Student: The target is a DUF3231 family protein from Mesobacillus.

Target sequence: MDMENNHVHIKLTTAEIATLWRTYIQNTAVRCFYKYFLQYLQDEEIKSIIKETVVLVETVIGKVETIFEKENFPIPKGFSDKDIDLSAPALYTDLFALSFLYRGGQVIIPQYANTLSRVTRIDIYNFYGVFKQ

Starting minibinder: GAKDFLKELKKVFEKKSDEDPDASDLAFFFFDIIFAILNSADDADNEDDVPELLRFAVRFASQYAESNDLFRAYVDDGDDDDSLIDFIFAFI

The predicted pose of the binder on its target:
Amino acid sequence: MDMENNHVHIKLTTAEIATLWRTYIQNTAVRCFYKYFLQYLQDEEIKSIIKETVVLVETVIGKVETIFEKENFPIPKGFSDKDIDLSAPALYTDLFALSFLYRGGQVIIPQYANTLSRVTRIDIYNFYGVFKQ
Amino acid sequence: GAKDFLKELKKVFEKKSDEDPDASDLAFFFFDIIFAILNSADDADNEDDVPELLRFAVRFASQYAESNDLFRAYVDDGDDDDSLIDFIFAFI
Repeated sequence: MDMENNHVHIKLTTAEIATLWRTYIQNTAVRCFYKYFLQYLQDEEIKSIIKETVVLVETVIGKVETIFEKENFPIPKGFSDKDIDLSAPALYTDLFALSFLYRGGQVIIPQYANTLSRVTRIDIYNFYGVFKQ
Repeated sequence: GAKDFLKELKKVFEKKSDEDPDASDLAFFFFDIIFAILNSADDADNEDDVPELLRFAVRFASQYAESNDLFRAYVDDGDDDDSLIDFIFAFI
């Protein structure tokens, strides 16, 4: 192990790679759900907060992509606009969409906080640490 | 920050959630199943299985949606193998 002068690139651990993969898959998938919801939502307050969520989700996705690119690690396939049927009828209420988002906040944010105990590289620690604030 | 966003989200949710408690329960159940499946995707070897697991999960969760008249009408109008998946998750 070469620790001299911090000139050696410290590779992502297996746990860090798995966590970043999971974050990417989760965020690309929920992005598809939110884009579908936005096709039919009528309540402007619900639309506004889901649009704000999409911005956050896009930011997280972009940061994970940047990390993988710097590591020369393949970007995961994930989910994209090809995986969404925007012509589908509105099967769910505006409240369903809001409740889906609310549950996501209750589950995903603590998951990121719990990840801090399993990561060692400072940039990865800081990435997930943003969500505790 | 994330704390402020979650506070705003909780405020909006509590304001609106009394309108249809069944929709909230269904959405929580649906999210939890989808999220459990997405948590299993941690490398390239698993990624190709995720769409099939989501298809299975959507079919499993649809049992709770059977009483939803709009949902039932859509499912009844399509092929029962693919209609729900095509409708909710164009992942395949």

All structures and binding outcomes here are computed predictions, not measurements.

What does Glu19Met + Asn39Gln do to the binder?

Tutor: It ranks worse than the start, which remains the running best. Glu19, in the first helix, grazes target Leu95, while methionine finds no lasting partner. In the second helix, Gln39 keeps asparagine's hydrogen bond to target Gln26. These small changes don't explain the drop.

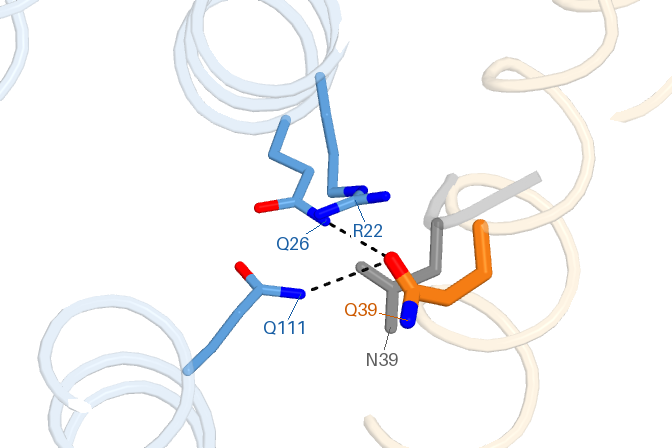
Asn39Gln beside target Arg22, Gln26 and Gln111, with the old side chain gray, the new one orange and target residues blue. These views use one predicted model apiece and draw its polar contacts as dashes; the text counts only contacts that most of the models share.

Student: What about Ala23Val + Phe91Val?

Tutor: Predicted affinity is higher, and this becomes the running best. In the second helix, Ala23 only brushes target Thr93 and Phe96, whereas the larger valine rests against Leu95 and Phe96, plausibly burying more hydrophobic surface. Position 91, near the binder's end, has no stable contact either way. Binder Asn39 also gains hydrogen bonds to target Arg22 and Gln111. Neither swap can take sole credit.

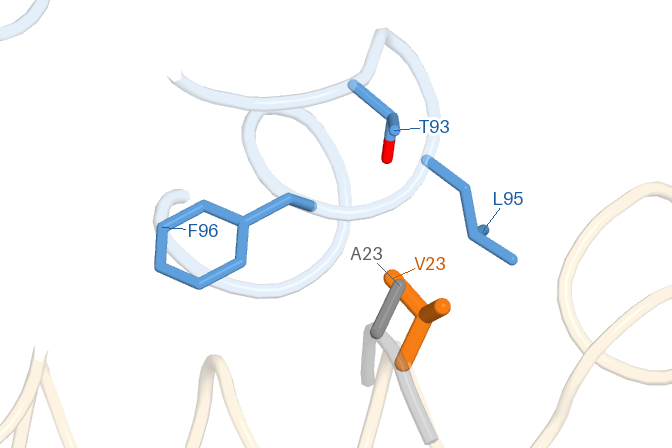
Ala23Val with target Thr93, Leu95 and Phe96.

Student: With those carried forward, how does Phe35Val + Leu38Val fare in the second helix?

Tutor: It ranks worse. Phe35 lies against target Gln26, Val107 and Ile108, but valine only skims Gln26 and Val107. Val38 trades target Ala29 for Ile25, and binder Asn39 loses its hydrogen bonds. The shorter side chains probably leave this patch underfilled.

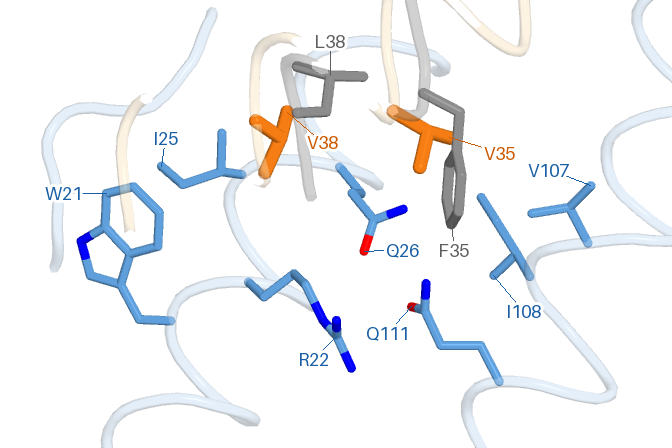
Phe35Val and Leu38Val among target residues including Ile25, Gln26, Val107 and Ile108.

Student: And Glu8Leu + Ser17Gln, in the first helix?

Tutor: The predicted effect is negative. Leu8 sits more closely against target Ile49 than glutamate does, and position 17 just grazes target Leu95 either way. The added hydrophobic contact looks suitable, so the contacts leave the result unexplained.

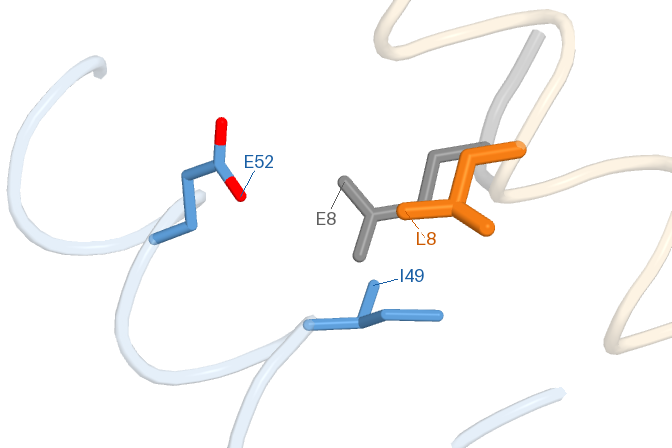
Glu8Leu with target Ile49 and Glu52.

Student: What happens with Ala44Met + Leu70Tyr?

Tutor: That pair is expected to hurt. Met44, in the third helix, meets target Trp21 as alanine does. Leu70, in a loop, lies against target Pro89 and Leu91, and tyrosine gives up both. Losing that nonpolar contact may contribute, though binder Ala41 also leaves target Ile25.

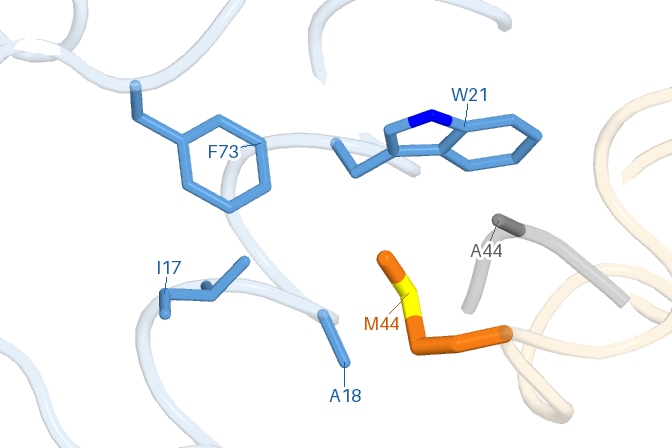
Ala44Met near target Ile17, Ala18, Trp21 and Phe73, with the old binder overlaid on the new pose.

Student: How about the loop swaps Asp43Ala + Leu70Val?

Tutor: Predicted affinity is lower. Locally, little changes: position 43 still brushes target Trp21, and Val70 keeps target Pro89 and Leu91. However, binder Ala41 and Glu47 lose target Ile25, and binder Asp42 loses target Ala18. The stretch around position 43 may be unsettled.

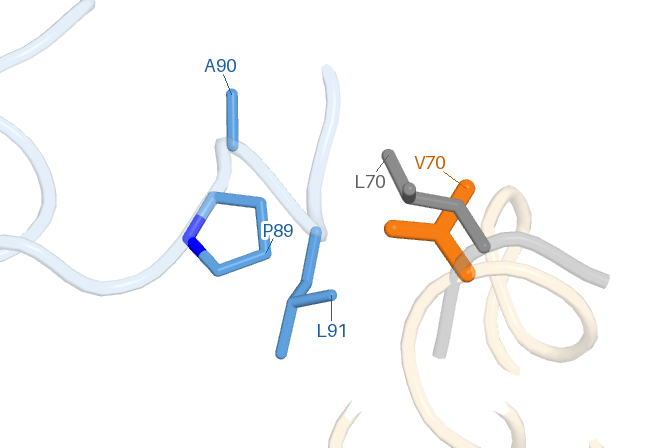
Leu70Val with target Pro89, Ala90 and Leu91.

Student: What does Val23Ile + Ile92Val give?

Tutor: It ranks about level with the running best, so it isn't kept. Ile23 covers target Leu95 and Phe96 as valine does, suggesting either branched side chain fits. At the binder's tip, Val92 picks up target Phe33 without evident benefit.

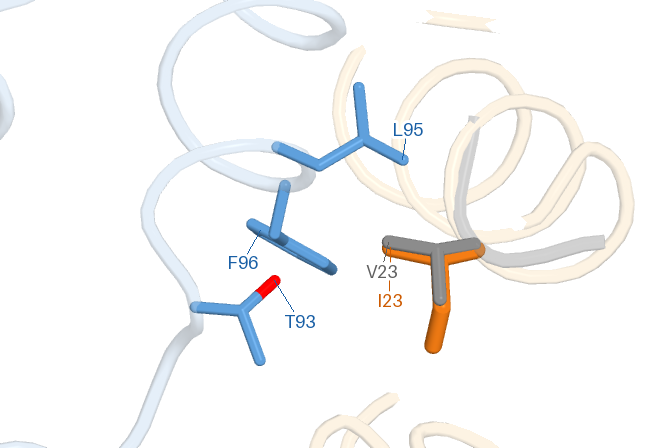
Val23Ile with target Thr93, Leu95 and Phe96.

Student: And Asn39Asp + Asp86Lys?

Tutor: Predicted affinity is essentially unchanged, and the running best stays. Asp39 keeps the hydrogen bond to target Gln111, drops Gln26 and forms a salt bridge with Arg22. Binder Asp42 loses its own bridge to that arginine, so the gain may just be an exchange. Lys86, in the fourth helix, newly skims target Asp85.

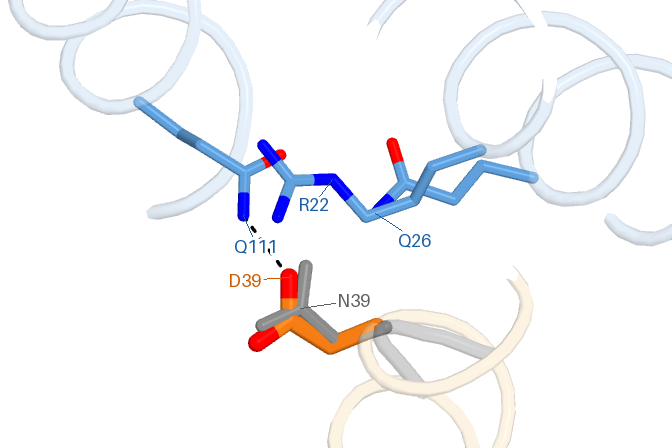
Asn39Asp with target Arg22, Gln26 and Gln111.

Student: Where does Leu70Phe + Ile88Leu land?

Tutor: It ranks worse. Phe70, like tyrosine earlier, loses target Pro89 and Leu91, and the fourth-helix swap at 88 loses target Phe33. Binder Asn39 also sheds hydrogen bonds. Both replacements are hydrophobic, so shape may matter here as well as chemistry.

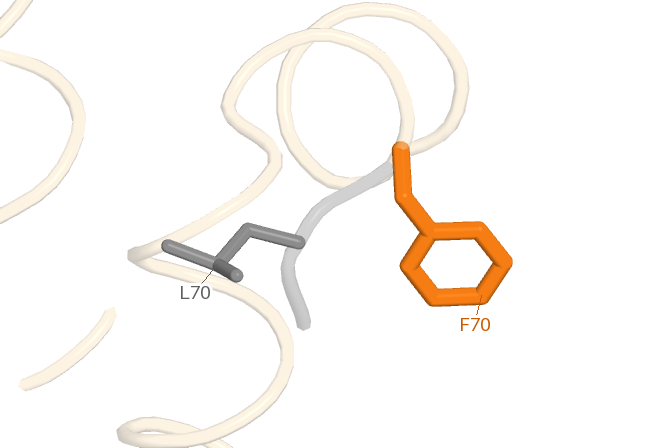
Leu70Phe with the old binder overlaid on the new pose and no target residue near enough to show.

Student: What about Ala41Lys + Ala44Ser?

Tutor: Predicted affinity is far lower. Ala41, in the loop before the third helix, rests on target Ile25, and Ala44 on target Trp21. Both contacts vanish, the binder shifts position, and its Asn39 loses hydrogen bonds to target Arg22 and Gln111. A long charged side chain and a hydroxyl probably suit this nonpolar surface poorly, though their effects can't be separated.

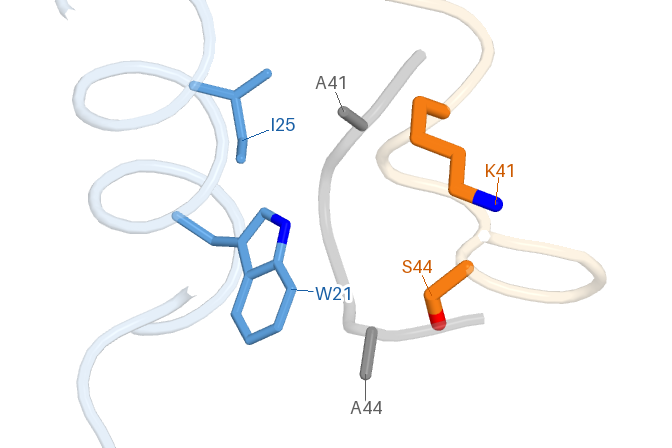
Ala41Lys and Ala44Ser with target Trp21 and Ile25.

Student: How does Phe28Ile + Asp86Lys compare?

Tutor: The predicted effect is neutral, so neither is adopted. Phe28, in the second helix, spans target Ser99, Tyr102 and Arg103, while isoleucine reaches only Arg103. Lys86 now lies against target Asp85. Either the ring is dispensable or the lysine offsets its loss.

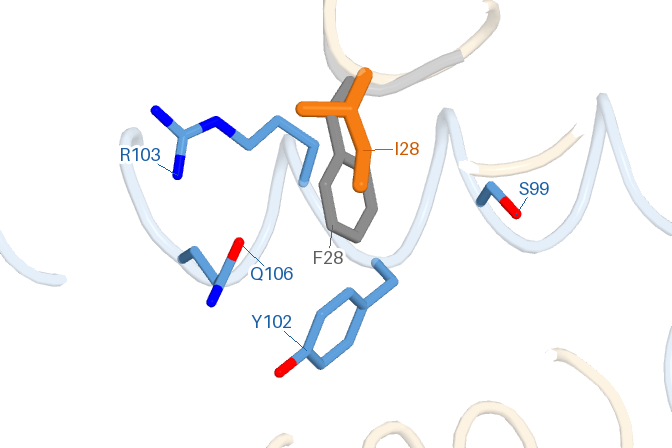
Phe28Ile with target Ser99, Tyr102, Arg103 and Gln106.

Student: And Phe89Tyr + Ala90Gly, in the binder's tail?

Tutor: This is computed to be unfavorable. Phe89 contacts target Cys32 and Phe33, Ala90 contacts target Asp85, and neither replacement holds on. The added hydroxyl may be awkward on a hydrophobic patch, or glycine may loosen the tail.

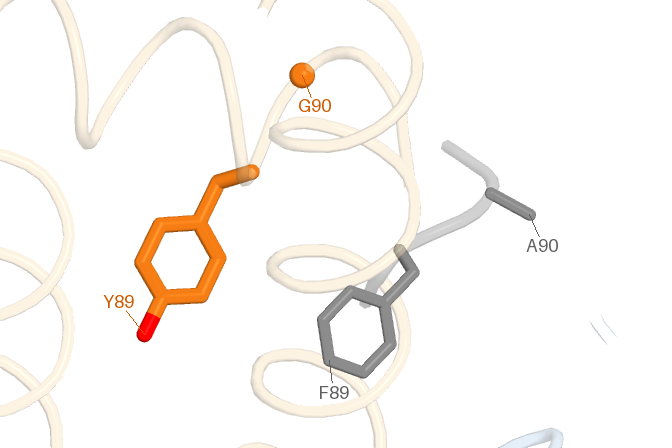
Phe89Tyr and Ala90Gly, with the old binder overlaid on the new pose and no target residue within drawing range.

Student: What comes of Phe30Met + Ile85Val?

Tutor: The ranking hardly moves, and the running best stands. In the second helix, Met30 keeps target Phe33 and Phe96 and exchanges Phe100 for Tyr92. Binder Ala27 and Ile34 take up Phe100, perhaps compensating. Position 85, in the fourth helix, stays off the target.

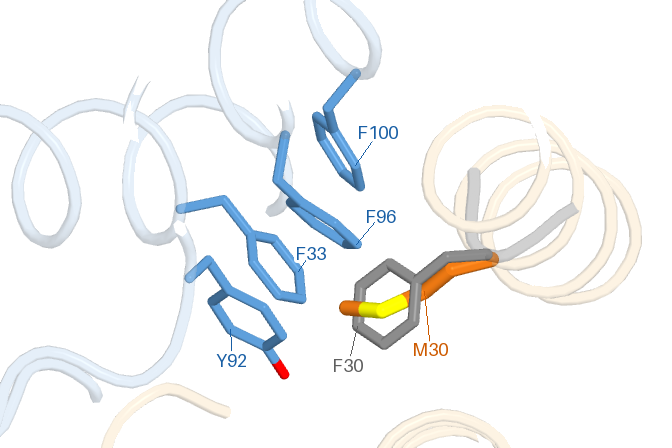
Phe30Met with target Phe33, Tyr92, Phe96 and Phe100.

Student: What about Val23Ile + Asn39Leu?

Tutor: It is expected to hurt. Ile23 again retains target Leu95 and Phe96. Leu39 leans on target Arg22, but its side chain cannot replace asparagine's hydrogen bonds to Gln26 and Gln111. Since Ile23 appeared in a neutral round, leucine in this polar site is the likelier cause.

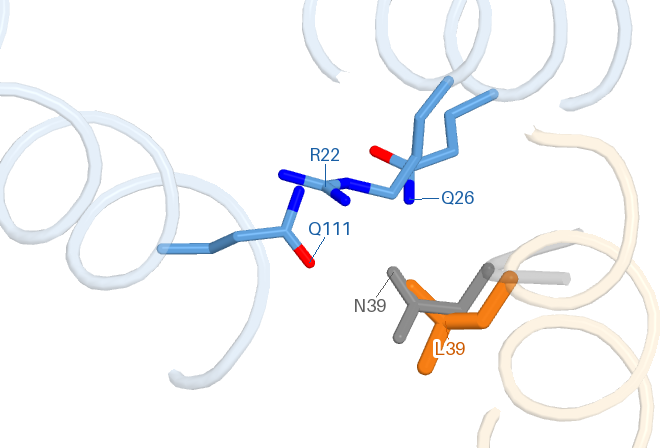
Asn39Leu with target Arg22, Gln26 and Gln111.

Student: How does Glu8Arg + Ile85Met do?

Tutor: Predicted affinity stays about the same, so the pair isn't carried forward. Glu8 only grazes target Ile49, while arginine forms a salt bridge with target Glu52. Position 85 still has no steady partner. An exposed bridge may gain little because water competes for both charges.

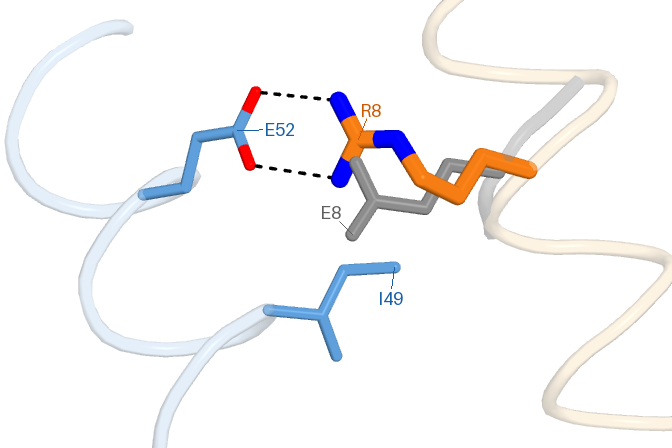
Glu8Arg with target Ile49 and Glu52.

Student: And Phe13Tyr + Tyr74Glu?

Tutor: It ranks better and becomes the running best. Tyr13, in the first helix, keeps phenylalanine's contacts with target Leu98, Ser99 and Tyr102. In the loop, Tyr74 hydrogen-bonds to target Asp85 and meets Ala88 and Pro89, whereas glutamate merely brushes target Gln42. Yet binder Ser62 and Phe71 now engage target Tyr92, and binder Arg72 reaches target Tyr40. A reseated loop could explain the gain, but neither swap is isolated.

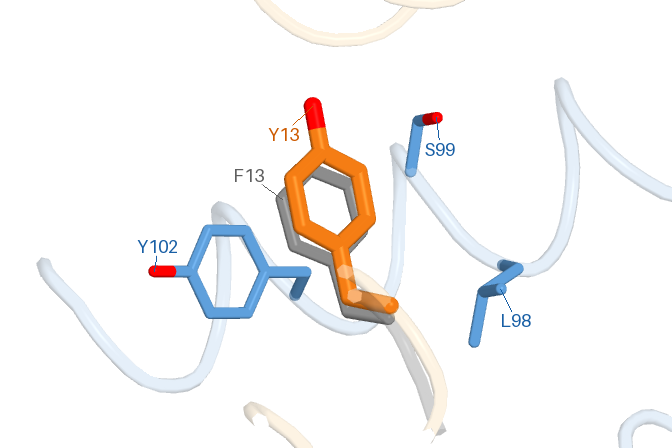
Phe13Tyr with target Leu98, Ser99 and Tyr102.

Student: On that design, what does Glu8Arg + Ala27Gly do?

Tutor: The predicted effect is negative. Arg8 replaces a close approach of like charges with a salt bridge to target Glu52. But Ala27, in the second helix, nestles against target Phe96, Ser99 and Phe100, which glycine hardly reaches. Given arginine's earlier neutral round, glycine is the stronger suspect: it removes a well-placed methyl group and tends to weaken helices.

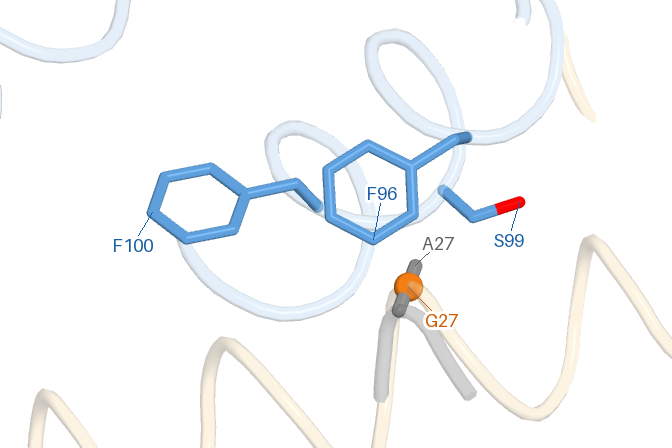
Ala27Gly with target Phe96, Ser99 and Phe100.

Student: What about Lys16Arg + Phe28Met?

Tutor: It ranks about the same and isn't kept. Arg16, in the first helix, preserves lysine's salt bridges to target Asp43 and Glu45 and its contact with Ile46 and Leu98. Met28 covers target Ser99, Tyr102 and Arg103 as phenylalanine does, again suggesting that a ring is optional there.

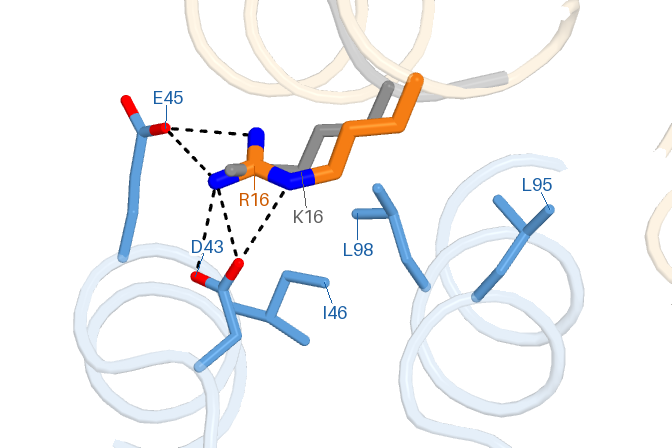
Lys16Arg with target Asp43, Glu45, Ile46, Leu95 and Leu98.

Student: Which design is best overall?

Tutor: The one carrying Ala23Val + Phe91Val and Phe13Tyr + Tyr74Glu. It ranks far better than the start, with a confidently predicted interface.

Its sequence: GAKDFLKELKKVYEKKSDEDPDVSDLAFFFFDIIFAILNSADDADNEDDVPELLRFAVRFASQYAESNDLFRAEVDDGDDDDSLIDFIFAVI

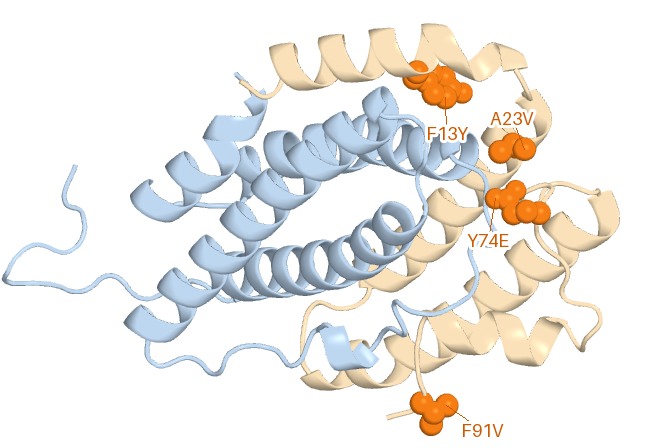
The whole final complex, with the target pale blue, the binder pale orange and side chains changed from the start as orange spheres.

Student: So what does this target want from a binder?

Tutor: The predictions favor a broad hydrophobic face with polar partners at its edges. Binder Phe5, Leu9 and Tyr13 cover the surface around target Ile49, Leu98 and Tyr102. Binder Phe31 and Phe35 cover target Val107 and Ile108, beside Leu38 on target Ala29. Around target Phe96, the predictions favor valine or isoleucine at binder position 23 and alanine at 27, while 28 and 30 appear to accept methionine. Binder Ala41 and Ala44 suit target Ile25 and Trp21, and Ile88 and Phe89 suit target Phe33.

Among the binder's polar positions, lysine or arginine at 16 matches target Asp43 and Glu45, Asp32 pairs with target Arg103, and asparagine or aspartate at 39 suits target Arg22 and Gln111. Binder Phe71 and Arg72 hold the loop against target Leu91 and Tyr92.

The predictions argue against shrinking binder positions 35 and 38 together, glycine at 27, leucine at 39, polar replacements at 41 and 44 together, and disturbing 89 and 90. Every pair replacing Leu70 also ranks worse. Because the swaps come in pairs, these preferences are inferences, and an extra contact alone is no promise of higher predicted affinity.